The target is a MazG-like family protein from Clostridiaceae.

Target sequence: MFSSDELNILDNIKLIENYKAFLLSSVADLFTSMAKGNKSSTDEIIDELSEIIILSYMLGRRLGISFSEIDDKIVKKLKLGLLKEETDTQYQDCAKLISYIKEGREV

Starting nanobody, numbered sequentially along the chain: QVQLVESGGGLVQPGGSLRLSCAASRSLAAYAELGWYRQAPGKERESVASHGLLGRTKYADSVKGRFTISRDNAKNTVYLQMNSLKPEDTAVYYCTTRKPFRTDLSWGQGTQVTVSS

A model of the two together, with the target as the first chain:
Amino acid sequence: MFSSDELNILDNIKLIENYKAFLLSSVADLFTSMAKGNKSSTDEIIDELSEIIILSYMLGRRLGISFSEIDDKIVKKLKLGLLKEETDTQYQDCAKLISYIKEGREV
Amino acid sequence: QVQLVESGGGLVQPGGSLRLSCAASRSLAAYAELGWYRQAPGKERESVASHGLLGRTKYADSVKGRFTISRDNAKNTVYLQMNSLKPEDTAVYYCTTRKPFRTDLSWGQGTQVTVSS
């Protein structure tokens, strides 16, 4: 009935809609876990944060945005944070994350 | 955190049919996999049917051609149509969901299906 290209397009549209729903659900779960305070495990929060990160990259890929394009933009935004954020904590967090990303990637 | 509530179980004669329903407390679109498991007396839980996010279905060999998993996103409900029931199908049936990039399942409380004369 459908060509291979038509089936791939339909699958891609379905994946985009599913990734959108998955991302919303993961954010809701994270906020619910955080609202529990000391009753939440660190592992649960790490699961939810990691799912949000994964889904952001996977959604980007379905939209034709490469992982490296996202990473390049992340580093660029963090460098702006070094210049514009108001607290030493914010500055240090940006610097640490830039360093972490560069350690895992060729820059 | 999803609540799954099964219904539609009961006593049925061999050769009969039942339709199990599973109401989910969250949108079914939030799950990478929807499924049905069963546990017969004295046996381990086994997978019966699954429905992937792209609509692919899988069935245990023992139920192929007799059971059909389906979903109704508007009603937020998963179904298991069970036809040509056999005494070997007697079990507690559990609805399950799996979040993407996870291996753990969320489980319903189960519904009893008994096939006997």

All structures and binding effects here are computed predictions, and experiments might show something different.

## Variant 1: L54K

The thing to know about L54K is that it weakens the predicted interaction relative to the baseline, the best design so far, which here is the starting nanobody. Leu54, in the binder's CDR2, rests against target Lys14 and Leu15. With lysine there, the binder has no reliable modelled placement. A positive charge beside target Lys14 is a plausible cause, and the edit is dropped.

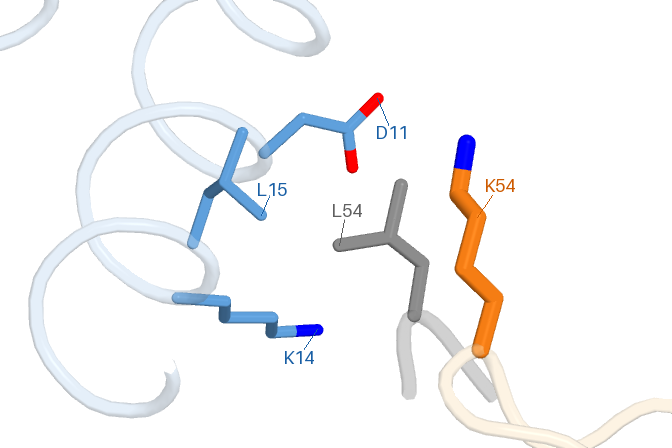
L54K beside target Asp11, Lys14 and Leu15, with the old side chain in gray, the new one in orange and target residues in blue. The close-ups each come from a single predicted structure, whose polar contacts are dashed; a bond that most other predictions lack is treated as absent in the text.

## Variant 2: K99N

Where K99N is made, predicted affinity falls sharply. In the baseline, Lys99 of CDR3 forms salt bridges with target Asp29 and Glu51. Asparagine is shorter and neutral, so it probably can neither span these acids nor offset their charge, although the variant's pose is too uncertain to confirm this. Lys99 stays.

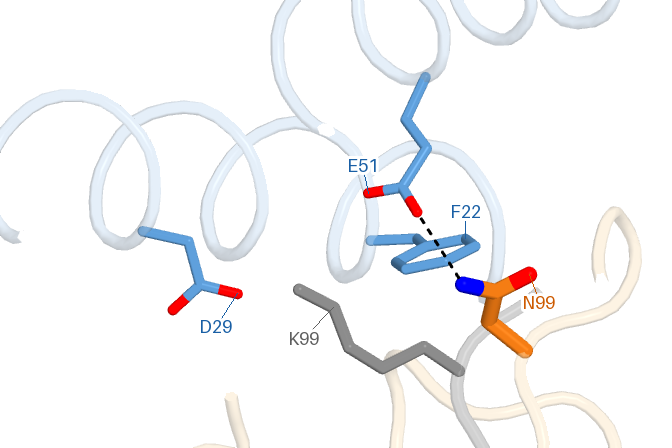
K99N with target Phe22, Asp29 and Glu51.

## Variant 3: R26L

The predicted affinity conferred by R26L trails that of the baseline. Arg26, in CDR1, hydrogen-bonds to target Ser25 and pairs with target Asp29. A leucine side chain can do neither, which likely accounts for the loss. No dependable pose emerges, and the binder keeps Arg26.

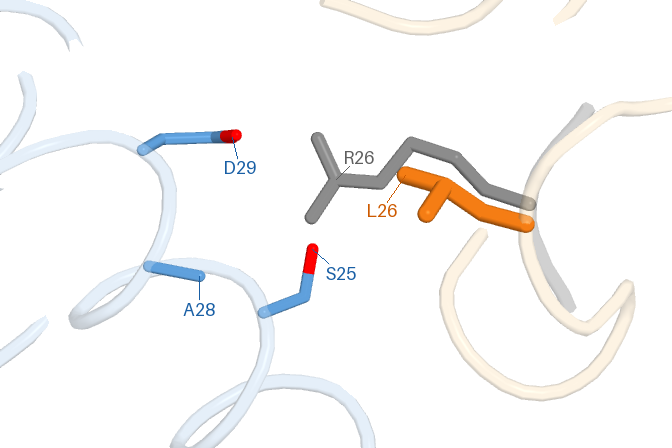
R26L with target Ser25, Ala28 and Asp29.

## Variant 4: F101M

This variant carries F101M and greatly underperforms the baseline in modelled binding. Phe101 of CDR3 lays its ring against target Ile54 and Leu55, a hydrophobic patch on a helix. Methionine is also nonpolar, but it is flexible and has no flat face, so the patch may need shape as well as hydrophobicity. The new contacts cannot be assigned with confidence, and the edit is discarded.

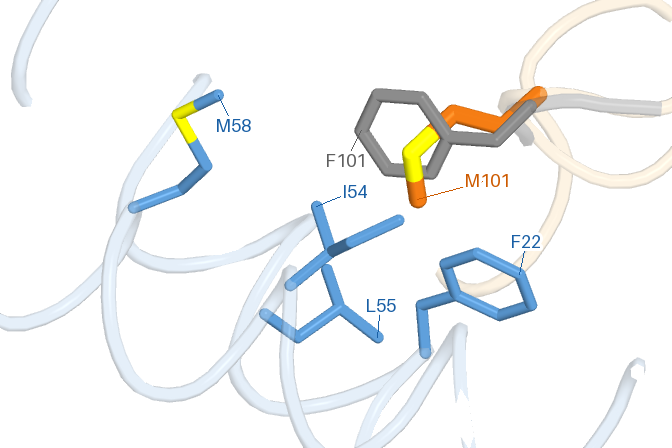
F101M with target Phe22, Ile54, Leu55 and Met58.

## Variant 5: L54F

In the computed complex, the L54F variant binds less favorably than the baseline. The edit keeps this CDR2 position hydrophobic but puts a larger, rigid ring where leucine meets target Lys14 and Leu15. The ring may fit poorly there, though the pose is too doubtful to demonstrate a clash. The binder retains Leu54.

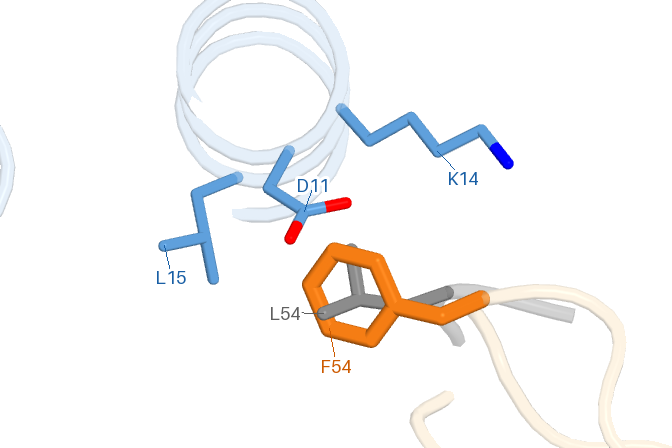
L54F with target Asp11, Lys14 and Leu15.

## Variant 6: F101L

The main point about F101L is that it is predicted to weaken the interaction. The loss is plain, though smaller than with methionine, and again the binder cannot be placed reliably. Leucine presumably covers target Ile54 and Leu55 less well than the broad ring of binder Phe101. The baseline is unchanged.

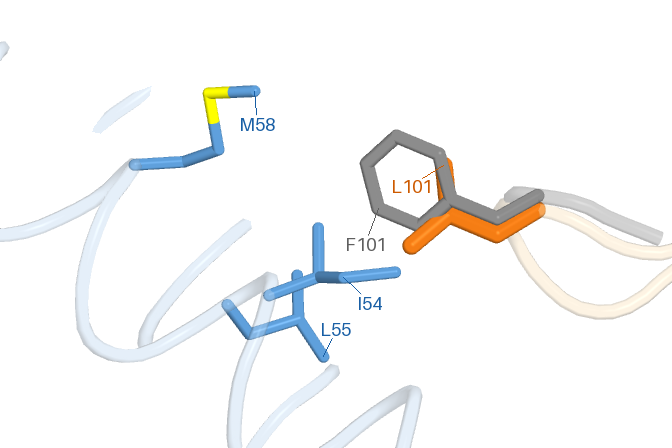
F101L with target Ile54, Leu55 and Met58.

## Variant 7: Y31I

Where Y31I is made, computed affinity is roughly preserved. Tyr31 of CDR1 only grazes target Phe22, and isoleucine instead brushes target Asn18. Nearby contacts shift: binder Ala29 gains a backbone hydrogen bond to target Asn18, binder Ala30 settles against target Ala21, and binder Leu54 reaches target Asp11. Meanwhile, binder Leu53 loses its contact with target Phe22. The gains and the loss appear to cancel, and the edit is not carried forward.

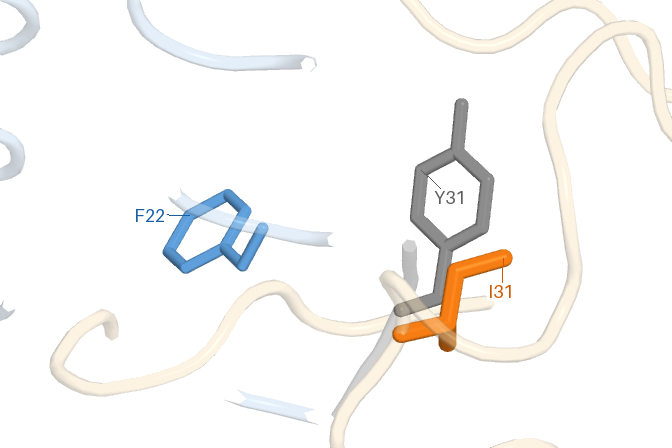
Y31I with target Phe22.

## Variant 8: R102H

The expected affinity with R102H about equals that of the baseline. Arg102, in CDR3, lies against target Glu51 and forms a salt bridge with it. Histidine instead hydrogen-bonds to target Asp47 and Glu51, while binder Leu54 gains a backbone hydrogen bond to target Lys14. These polar contacts may make up for the lost ion pair. With no clear gain, Arg102 stays.

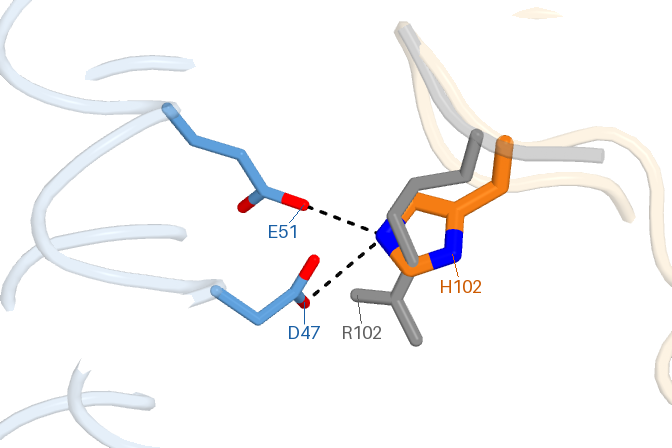
R102H with target Asp47 and Glu51.

## Variant 9: K58Y and R102S

Carrying both K58Y and R102S, the binder underperforms the baseline in predicted binding and has no trustworthy pose. Lys58 of CDR2 has no consistent target contact in the baseline, whereas Arg102 pairs with target Glu51. Serine may be too short to reach the acids that histidine still engages, but neither edit is tested alone, so the loss cannot be assigned. Both are dropped.

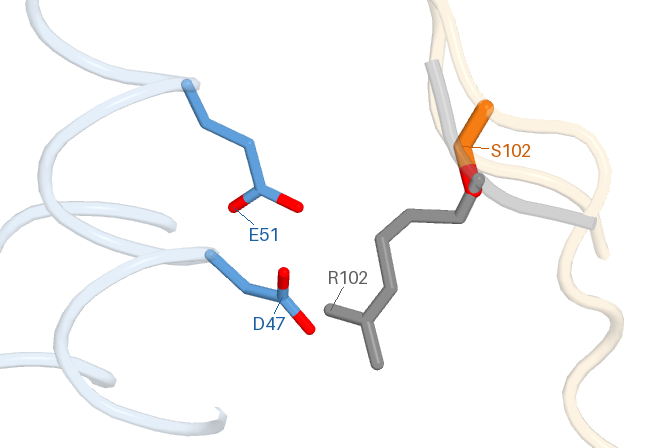
R102S with target Asp47 and Glu51.

## Variant 10: F101Y

In the modelled complex, the F101Y variant binds about as favorably as the baseline. Tyrosine sits on target Ile54 and Leu55 just as phenylalanine does, and its hydroxyl brings no evident benefit. Set beside methionine and leucine, this suggests that the aromatic ring is what the patch rewards. The binder keeps Phe101.

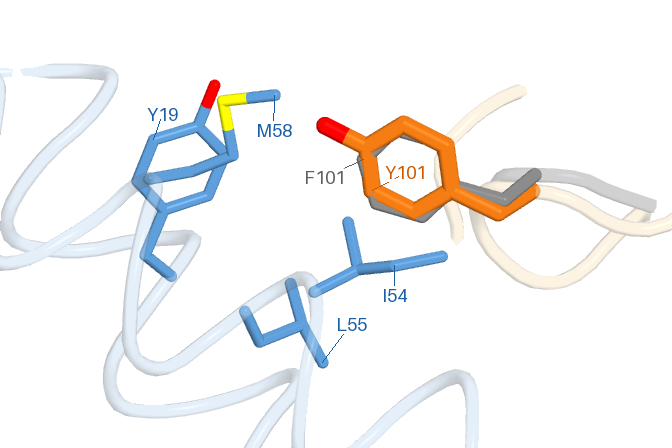
F101Y with target Tyr19, Ile54, Leu55 and Met58.

## Variant 11: F101G

The thing to know about F101G is that it greatly weakens the predicted interaction. Glycine leaves no side chain to cover target Ile54 and Leu55, and it may also loosen CDR3. The variant's own pose is unresolved, but the outcome agrees with a need for a ring here. The edit is discarded.

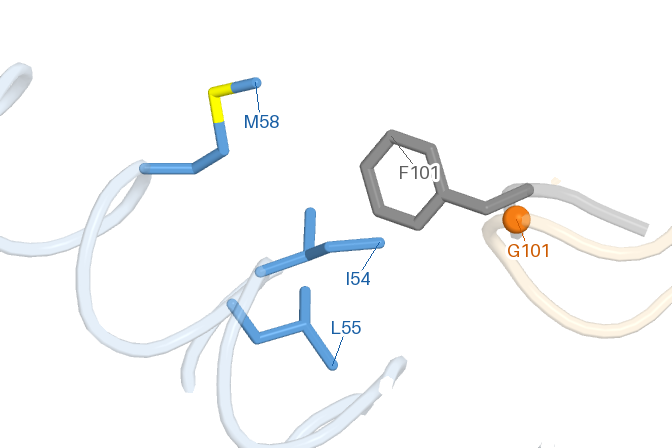
F101G laid onto the earlier design's pose, with target Ile54, Leu55 and Met58.

## Variant 12: L54Q

With L54Q, predicted affinity holds about steady. Glutamine keeps leucine's contact with target Lys14 but gives up target Leu15, and binder Arg102 gains a salt bridge to target Asp47. Position 54 thus seems to tolerate a neutral polar side chain better than lysine or phenylalanine, perhaps helped by that distant gain. The baseline stands.

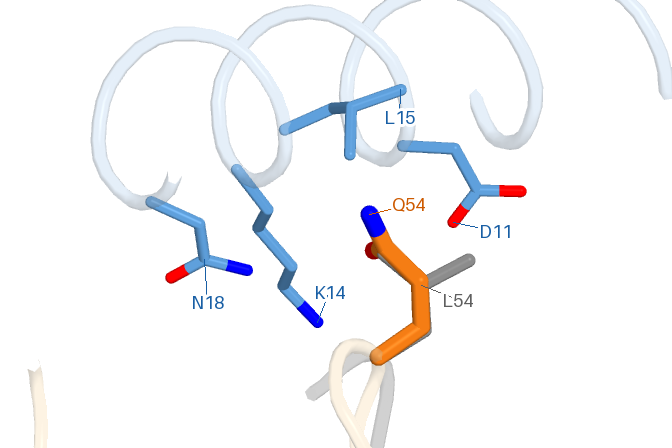
L54Q with target Asp11, Lys14, Leu15 and Asn18.

## Variant 13: R26H and L54F

The computed affinity conferred by R26H and L54F together falls far short of the baseline's. Histidine is shorter than arginine and mostly neutral, so it is unlikely to preserve the links to target Ser25 and Asp29. L54F, beside target Lys14 and Leu15, is already unfavorable alone, and the deeper loss suggests an added cost from R26H. No reliable pose is available to check this, and neither edit is kept.

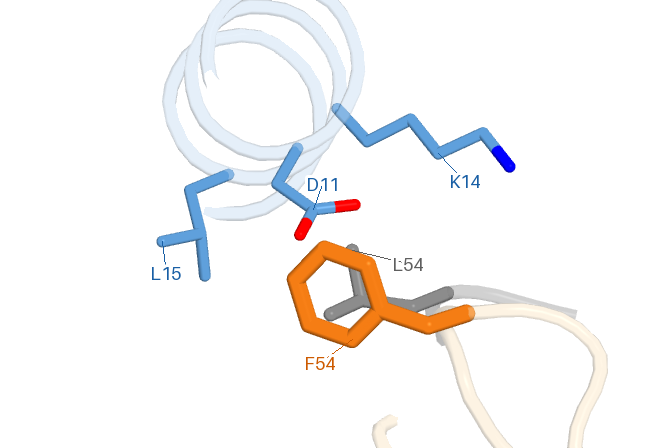
L54F with target Asp11, Lys14 and Leu15.

## Variant 14: Y31F

This variant carries Y31F and outperforms the baseline in predicted binding. The edit removes only a hydroxyl from CDR1, and the ring makes just a glancing contact with target Phe22 both before and after. A less polar ring may suit that neighborhood, but the contacts do not explain the gain. Y31F joins the baseline.

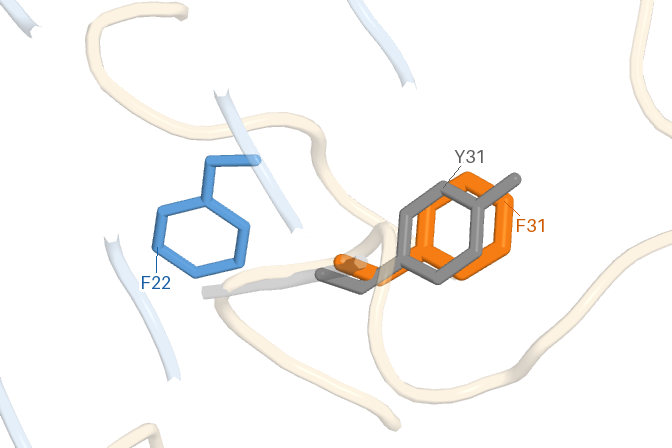
Y31F with target Phe22.

## Variant 15: R26Y and L54D

In the computed complex, the variant with R26Y and L54D binds far less favorably than the new baseline, and its placement is uncertain. Tyrosine cannot replace the salt bridge from binder Arg26 to target Asp29. Aspartate at 54 could in principle pair with target Lys14, but it removes nonpolar surface from target Leu15 and brings a like charge near target Asp11. Either edit or both could be responsible, and both are dropped.

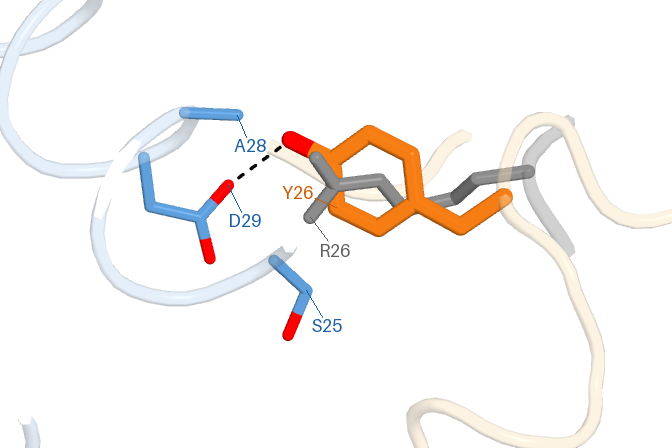
R26Y with target Ser25, Ala28 and Asp29.

## Variant 16: K99Q

What matters about K99Q is that it severely weakens the modelled interaction. Glutamine is longer than asparagine, yet it too leaves the binder without a dependable pose. Since both neutral amides fare badly, the positive charge of binder Lys99 is probably what suits the space between target Asp29 and Glu51. Lys99 stays.

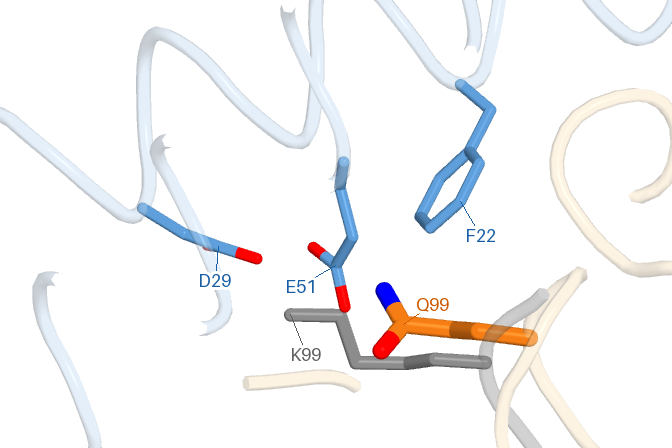
K99Q with target Phe22, Asp29 and Glu51.

## Variant 17: L54V

Where L54V is made, predicted affinity climbs. Valine keeps the contacts with target Lys14 and Leu15 and adds target Asp11. Elsewhere, binder Ala32 comes to rest on target Phe22 and binder Arg56 forms a salt bridge with target Asp11, while binder Leu53 loses its backbone hydrogen bond to target Asn18.

A compact, nonpolar side chain may let CDR2 sit more snugly against the helix. That would fit the losses with the larger lysine and phenylalanine and the lack of change with glutamine. The baseline now carries Y31F and L54V.

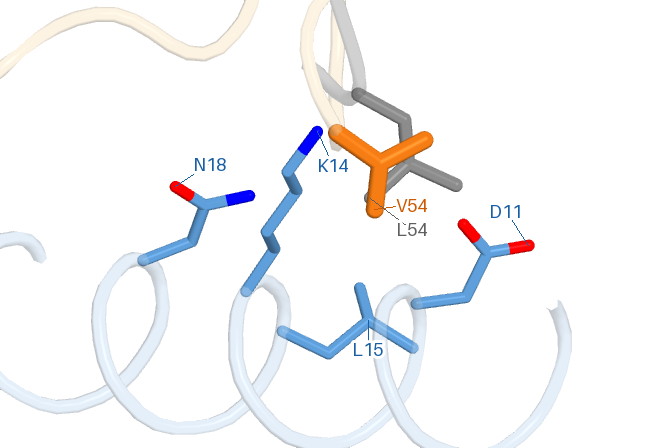
L54V with target Asp11, Lys14, Leu15 and Asn18.

## Variant 18: A29E and G55D

The predicted affinity conferred by A29E and G55D exceeds that of the baseline. Position 29 of CDR1 only skims target Ala21 and Phe22, whether it is alanine or glutamate. Gly55 of CDR2 has no lasting target contact, but aspartate there forms a salt bridge with target Lys14. Binder Val54 also gains a backbone hydrogen bond to target Asn18, and binder Arg26 loses its hydrogen bond to target Ser25.

The new ion pair is an appealing explanation, but the edits arrive together and neither can be credited alone. Both are kept.

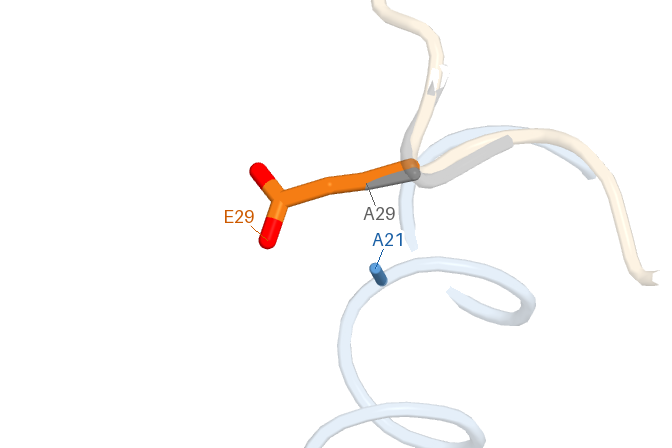
A29E with target Ala21.

## The resulting design

The best design overall is variant 18, which carries A29E, Y31F, L54V and G55D. It is predicted to bind far better than the starting nanobody, with moderate confidence in the modelled interface.

Final sequence: QVQLVESGGGLVQPGGSLRLSCAASRSLEAFAELGWYRQAPGKERESVASHGLVDRTKYADSVKGRFTISRDNAKNTVYLQMNSLKPEDTAVYYCTTRKPFRTDLSWGQGTQVTVSS

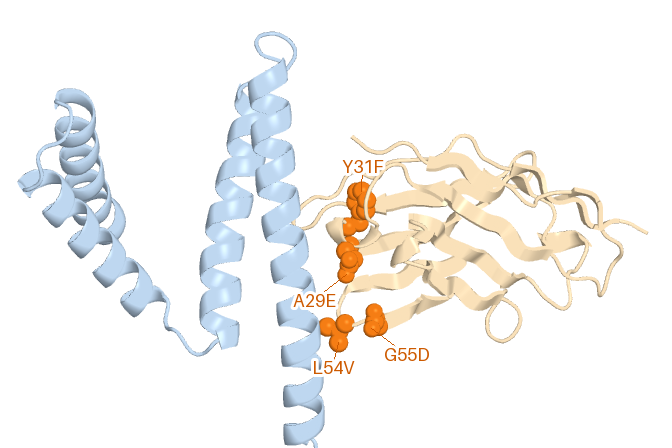
The whole final complex, with the target in pale blue, the binder in pale orange and side chains that differ from the start as orange spheres.

## What this target wants from a binder

The predictions favor positive charges facing the acids on this helical surface. Binder Arg26 and Lys99 both pair with target Asp29 in the final design, and every variant replacing either loses ground, heavily so for the neutral amides at 99. Binder Arg102 pairs with target Glu51 and seems more forgiving, since a hydrogen-bonding histidine serves about as well.

At binder position 101, they favor an aromatic ring over target Ile54 and Leu55. Phenylalanine and tyrosine both serve, while leucine and especially methionine or glycine are best avoided. Target Phe22 offers further nonpolar contact, to binder Ala32, Leu53 and Pro100, although no edit tests those positions. Nearby, phenylalanine is preferred to tyrosine at binder position 31, for reasons that remain unclear.

In CDR2, the predictions favor a compact valine at 54 and disfavor lysine or bulky phenylalanine. Beside it, binder Asp55 and Arg56 complement target Lys14 and Asp11, with the caveat that Asp55 is tested only alongside binder Glu29. Overall, they favor preserving the basic and aromatic anchors while adjusting size and charge in the neighboring parts of CDR1 and CDR2.